Q: What is the target, and where is its site?

A: It is a bacterial DUF1844 domain-containing protein. The site spans helical surfaces and neighboring loops.

Q: The target sequence is: MTDPKSAGANPGGTELPGIDFSTLVLSLATSAMVHMGLVPDPEGGAAEKNLALAHQTIDTLEMLHAKTRGNLSDDETKLLQSVLYELRMSYVKARESKPA

The starting antibody Fv, numbered sequentially along each chain, is: VH: EVQLVESGAEVKKPGASVKVSCKASGYTFTDYYMHWVRQAPGQRLEWMGWIMVAIDIKKYSQKFQDRVTITRDTSASTAYMELSSLRSEDTAIYYCARDLEPTGSLLAFGLFFYIAYWGQGTLVTVSS VL: QSALTQPASVSGSPGQSITISCTGTSSDIGSGHHLSWFQQHPGKAPKLMLYDVSKRASGVSSRFSGSKSGNTASLTISGLQAEDEADYYCSSFDGSLRMVFGGGTKLTVL

What is the evidence?

A: All structures and binding outcomes here are computed, not measured.

Q: Is affinity likely to rise or fall with tyrosine in place of heavy-chain Asp31 and Leu107, and arginine in place of light-chain Ser31?

A: It is predicted to rise, making this design the reference. Tyr31 adds target Val39 to its Pro40 contact. Unlike serine, Arg31 forms a salt bridge with target Asp20 and a backbone hydrogen bond with Gly18. Tyr107 loses leucine's contacts, so the gain may come from the other replacements.

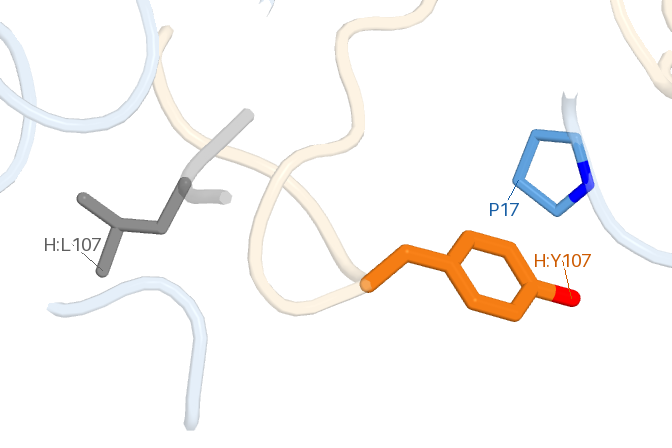
Heavy-chain tyrosine (orange) in place of Leu107 (gray), with target Pro17 (blue). These views use one predicted model apiece and draw its polar contacts as dashes; the text goes by what most predictions agree on, which may be fewer bonds.

Q: Would binding be better or worse with phenylalanine in place of heavy-chain Tyr33, serine for Gly104 and arginine for Tyr107, plus asparagine for light-chain Gly32?

A: Neither, in the prediction. Previously peripheral positions engage: Arg107 pairs with target Asp41 and hydrogen-bonds to Ser31 and His35, while Ser104 bonds to the Pro40 backbone. The cost of shedding water may offset these bonds.

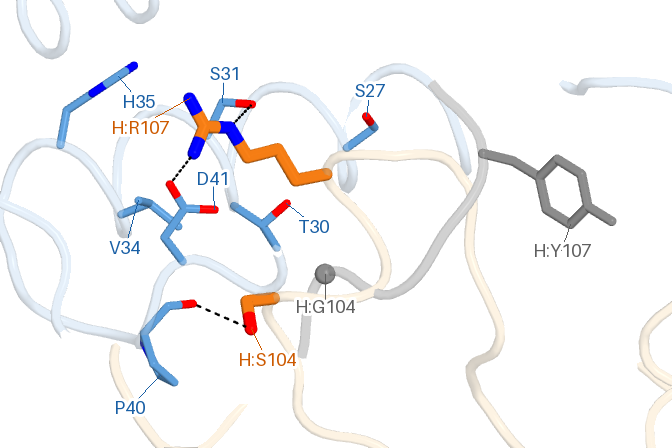
Heavy-chain Arg107 and Ser104 with target Ser31, His35, Pro40 and Asp41.

Q: What is the effect of isoleucine in place of heavy-chain Gly104 and glutamine in place of light-chain Leu97?

A: Predicted affinity decreases. Gln97 hydrogen-bonds to target Asp20 and Thr23 but gives up leucine's hydrophobic contact with Leu26. Ile104 rests against target Pro42, which glycine only grazes.

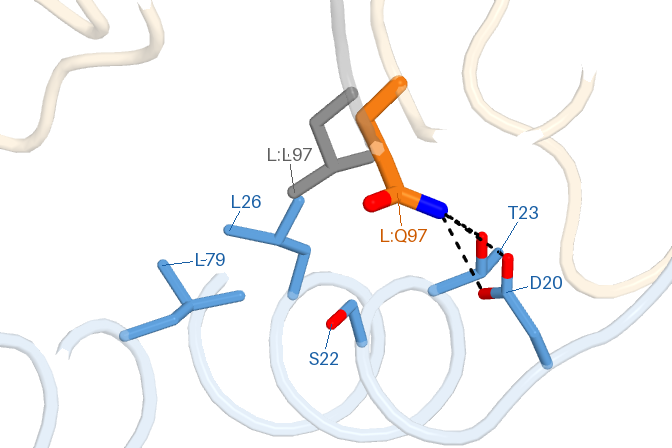
Light-chain Gln97 with target Asp20, Thr23 and Leu26.

Q: Is affinity gained or lost with valine in place of heavy-chain Gly104 and tryptophan in place of light-chain Arg31?

A: A loss is expected. Tryptophan lies against target Gly18 and Ile19, losing arginine's salt bridge and backbone bond. Val104 meets target Pro42, and its branching may also constrain the heavy-chain loop.

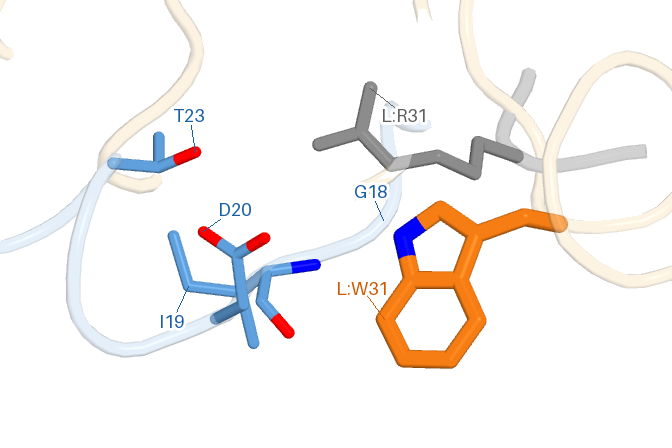
Light-chain Trp31 with target Gly18, Ile19 and Asp20.

Q: Would binding improve or worsen with asparagine in place of heavy-chain Pro102 and glutamine for Leu106, plus phenylalanine for light-chain His34 and lysine for Leu97?

A: It is predicted to stay similar. Lys97 pairs with target Asp20 while its long carbon chain preserves the Leu26 contact. Phe34 adds packing on target Thr14 and Pro17, without overall benefit.

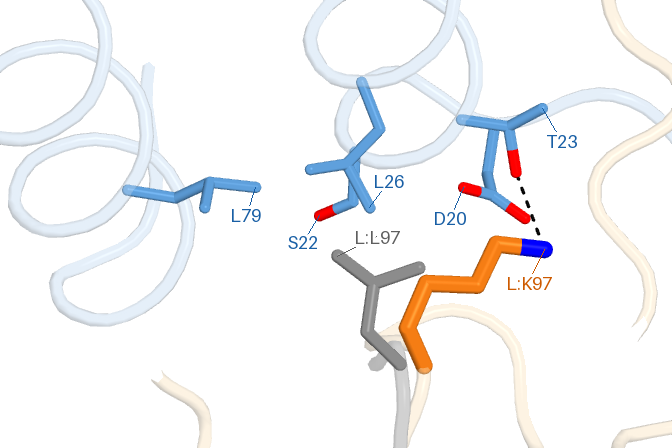
Light-chain Lys97 with target Asp20, Thr23 and Leu26.

Q: How does affinity respond to glutamate in place of heavy-chain Gly104 and threonine for Ser105, plus aspartate for light-chain Ser96 and phenylalanine for Leu97?

A: Predicted affinity falls sharply. Asp96 puts negative charge beside target Asp75 and Glu76, where serine is neutral, so repulsion is plausible. Phe97 retains leucine's contacts, and Glu104 brings charge against target Pro40 and Pro42.

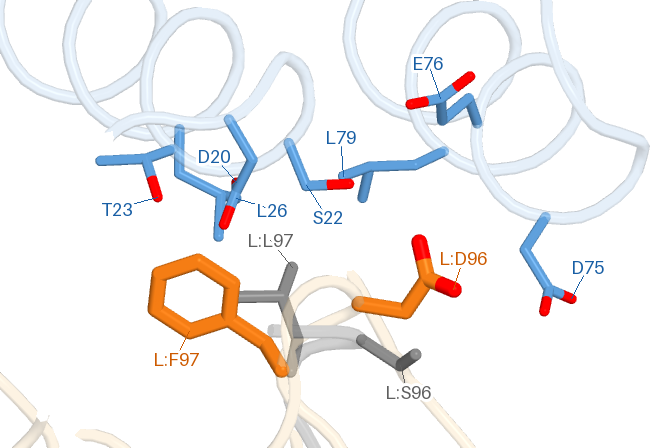
Light-chain Phe97 and Asp96 with target Leu26, Asp75 and Glu76.

Q: Is a gain or loss likely with alanine in place of heavy-chain Gly104 and proline in place of Leu106?

A: Neither; predicted affinity holds. Ala104 packs against target Pro42, and Pro106 replaces a leucine without stable contacts, so little is disturbed.

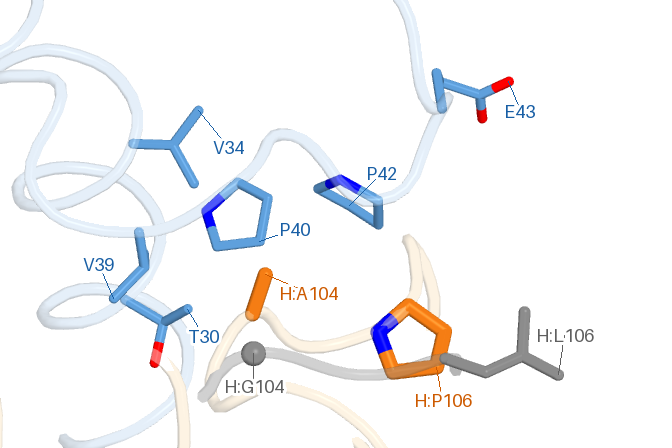
Heavy-chain Ala104 and Pro106 with target Thr30 and Pro42.

Q: Would binding be better or worse with glutamate in place of heavy-chain Ile57 and asparagine for Pro102, plus asparagine for light-chain Gly32?

A: Much worse, by prediction. Glu57 hydrogen-bonds to target Ser82 but loses isoleucine's Glu86 contact, and its charge probably suits this partly hydrophobic, acidic patch poorly. The light-chain Arg31 salt bridge also disappears. Both asparagines appear in earlier neutral designs, pointing toward glutamate.

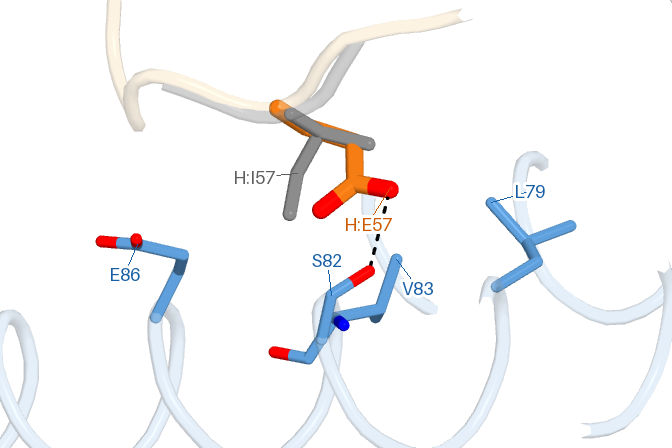
Heavy-chain Glu57 with target Ser82, Val83 and Glu86.

Q: What is the effect of tyrosine in place of heavy-chain Ile55, and leucine in place of both Gly104 and Tyr107?

A: Predicted affinity drops steeply. Tyr55 keeps isoleucine's contacts and adds target Leu38 and Ser90, but the binder shifts and heavy-chain Ile57 leaves target Glu86. The ring may be too bulky, though Leu104 could contribute.

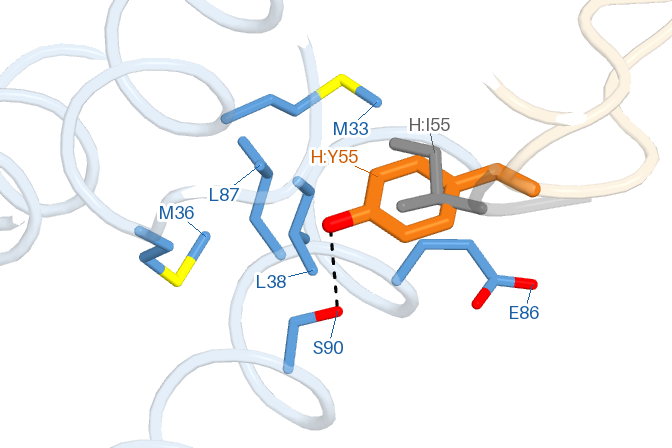
Heavy-chain Tyr55 with target Met33, Leu38, Leu87 and Ser90.

Q: Is affinity likely to rise or fall with arginine in place of heavy-chain Tyr31 and methionine in place of light-chain Leu97?

A: A large fall is expected. Arginine loses target Val39 and methionine loses target Leu26, so hydrophobic packing thins in two places.

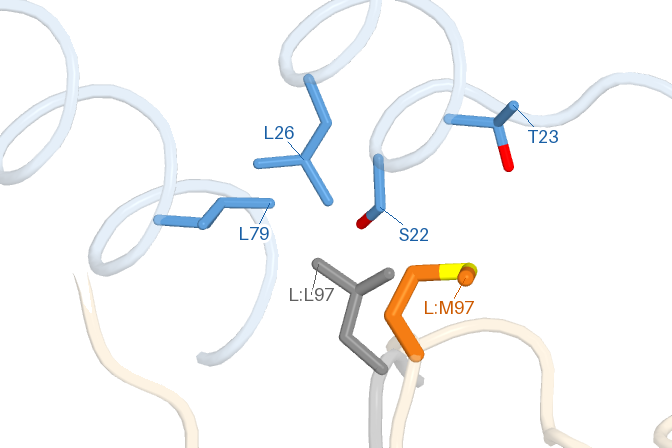
Light-chain Met97 with target Ser22 and Leu26.

Q: Would binding improve or worsen with leucine in place of heavy-chain Tyr31, Pro102 and Phe109, and alanine in place of Gly110?

A: It is predicted to worsen greatly. Position 31 loses target Val39, position 102 loses Pro40, and position 109 loses Ile19 and Leu24. These losses may add up.

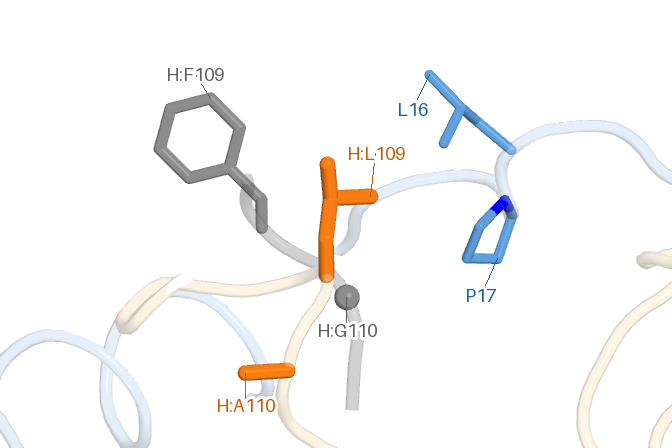
Heavy-chain Leu109 and Ala110 with target Leu16 and Pro17.

Q: How does affinity respond to alanine in place of heavy-chain Ser105 and phenylalanine in place of Tyr107?

A: No discernible effect is predicted. Phe107 settles against target Ser31 and Pro42, unlike tyrosine, while position 105 remains peripheral.

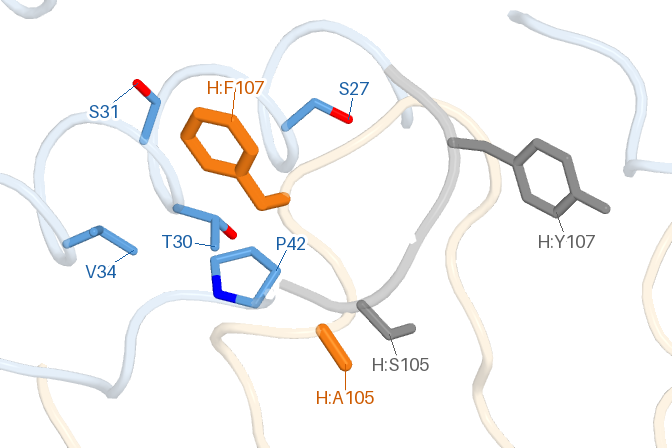
Heavy-chain Phe107 and Ala105 with target Ser31 and Pro42.

Q: Is affinity gained or lost with aspartate in place of heavy-chain Tyr31 and alanine for Gly104, plus serine for light-chain His34?

A: Neither, it is predicted. Asp31 loses target Val39, but the binder shifts and heavy-chain Tyr107 gains target Thr30 and Ser31, perhaps compensating. Tyr31 therefore seems dispensable here.

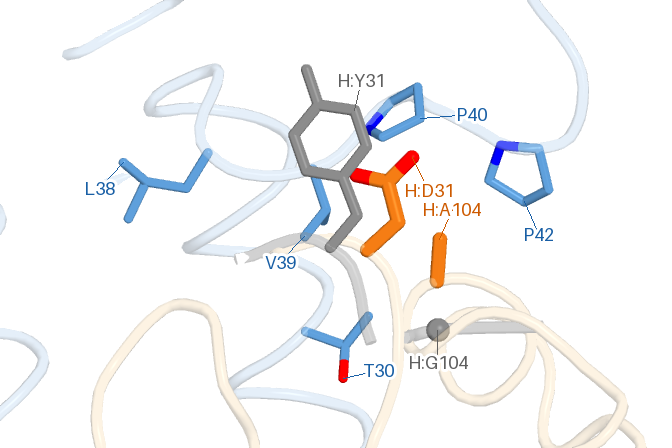
Heavy-chain Ala104 and Asp31 with target Val39, Pro40 and Pro42.

Q: Would binding be better or worse with isoleucine in place of heavy-chain Pro102 and asparagine in place of light-chain Ser96?

A: Better, by prediction, and this becomes the reference. Ile102 keeps proline's contact with target Pro40. Asn96 sits against target Asp75, which serine only brushes, and its neutral amide plausibly suits that acid. Neither replacement is tested alone.

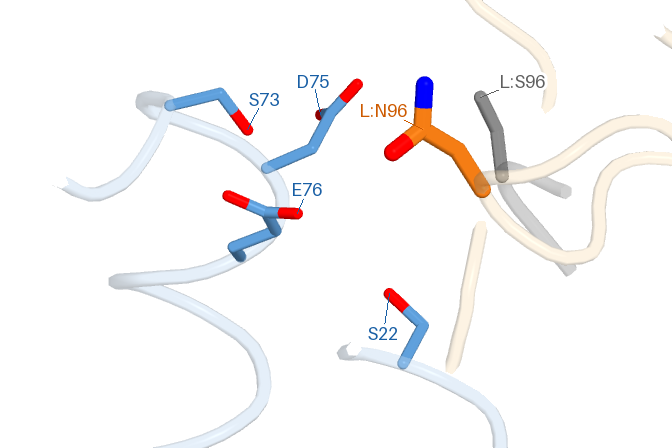
Light-chain Asn96 with target Asp75 and Glu76.

Q: What is the effect of leucine in place of heavy-chain Met52, valine for Ile57, proline for Phe109 and arginine for Leu111?

A: Predicted affinity increases, and this design becomes the reference. Leu52 and Val57 preserve packing on target Met33, Val83 and Glu86. Pro109 trades target Leu24 and Ser27 for Ile19. Arg111 leaves target Leu26, which heavy-chain Phe112 takes over. The contacts don't clearly explain the gain; proline may stiffen the loop.

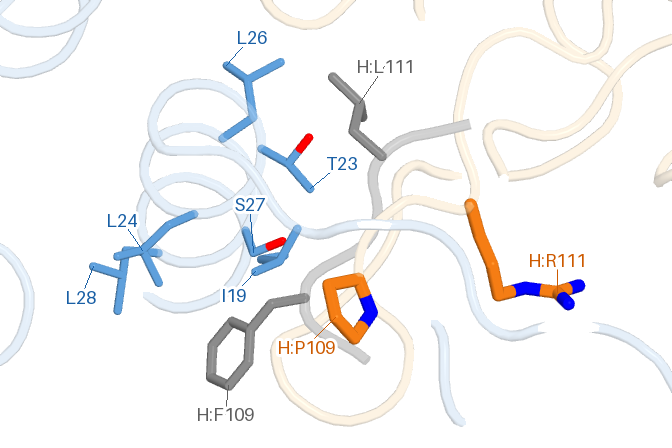
Heavy-chain Pro109 and Arg111 with target Ile19, Leu24 and Leu26.

Q: Is a gain or loss likely with histidine in place of heavy-chain Tyr31, leucine for Tyr33 and isoleucine for Phe112?

A: Predicted affinity holds. His31 loses target Val39, and the other two lose Leu26. Heavy-chain Thr103 and Phe113 take up those respective contacts, apparently compensating.

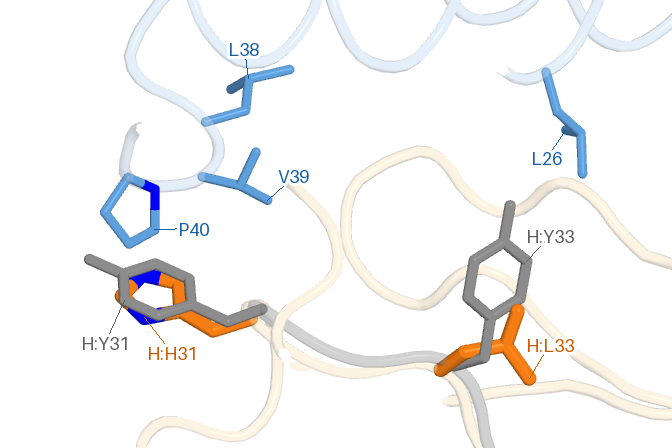
Heavy-chain His31 and Leu33 with target Leu26, Val39 and Pro40.

Q: Would binding improve or worsen with aspartate in place of heavy-chain Ser105 and isoleucine in place of light-chain Leu97?

A: It is expected to stay similar. Asp105 loses serine's hydrogen bond to target Glu43, while Ile97 preserves packing on target Ser22 and Leu26 and adds Thr23.

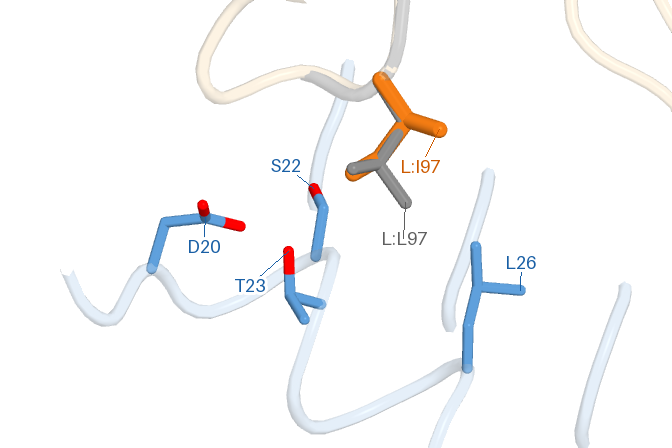
Light-chain Ile97 with target Ser22, Thr23 and Leu26.

Q: How does affinity respond to glutamine in place of light-chain Arg31 and threonine in place of Asp52?

A: No clear change is predicted. Glutamine loses the salt bridge to target Asp20 but keeps the backbone bond with Gly18, suggesting the charge is optional. Position 52 has no lasting contact either way.

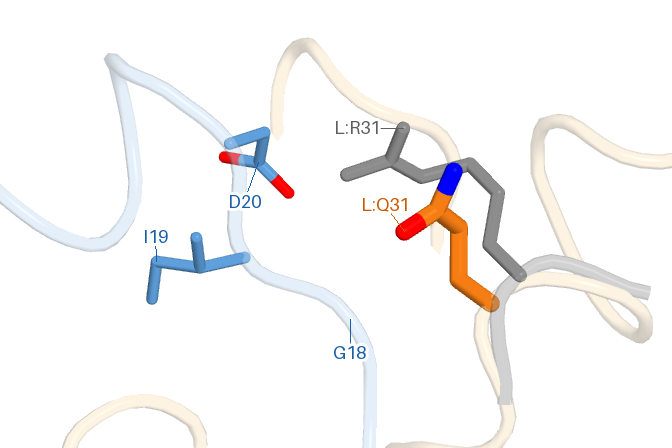
Light-chain Gln31 with target Gly18, Ile19 and Asp20.

Q: Which design is best overall?

A: The reference, predicted to bind far better than the start. It carries heavy-chain Tyr31, Leu52, Val57, Ile102, Tyr107, Pro109 and Arg111, with light-chain Arg31 and Asn96.

Its sequence is: VH: EVQLVESGAEVKKPGASVKVSCKASGYTFTYYYMHWVRQAPGQRLEWMGWILVAIDVKKYSQKFQDRVTITRDTSASTAYMELSSLRSEDTAIYYCARDLEITGSLYAPGRFFYIAYWGQGTLVTVSS VL: QSALTQPASVSGSPGQSITISCTGTSSDIGRGHHLSWFQQHPGKAPKLMLYDVSKRASGVSSRFSGSKSGNTASLTISGLQAEDEADYYCSSFDGNLRMVFGGGTKLTVL

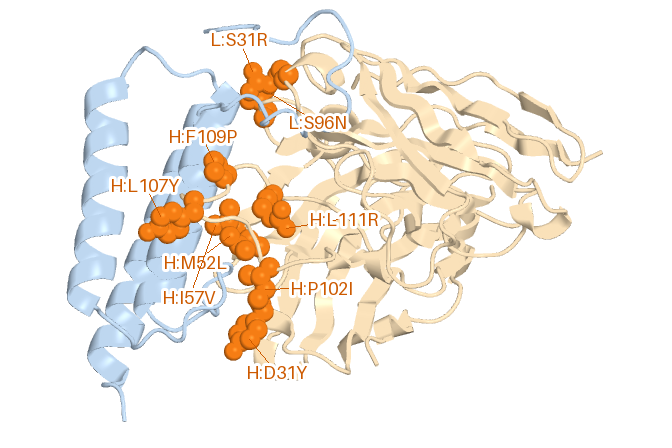
The final complex, with the target pale blue, the binder pale orange and changed side chains as orange spheres.

Q: What does this target want from a binder?

A: The predictions favor hydrophobic cover for target Leu26, here from heavy-chain Tyr33, Trp50 and Phe112 and light-chain Leu97. They favor aliphatic side chains at heavy-chain 52, 55 and 57 against target Met33, Val83 and Leu87, and packing from heavy-chain 31 and 102 on target Pro40. Neutral or positive partners suit target Asp75, as with light-chain Asn96 and Arg98, and light-chain 31 does well with arginine or glutamine bonding to the target backbone.

Heavy-chain 104 is best kept as small as glycine, alanine or serine. Designs with acids at heavy-chain 57 or light-chain 96, tyrosine at heavy-chain 55, or a light-chain 97 that leaves target Leu26 are all predicted to bind worse. Because replacements come in groups, each preference remains an inference.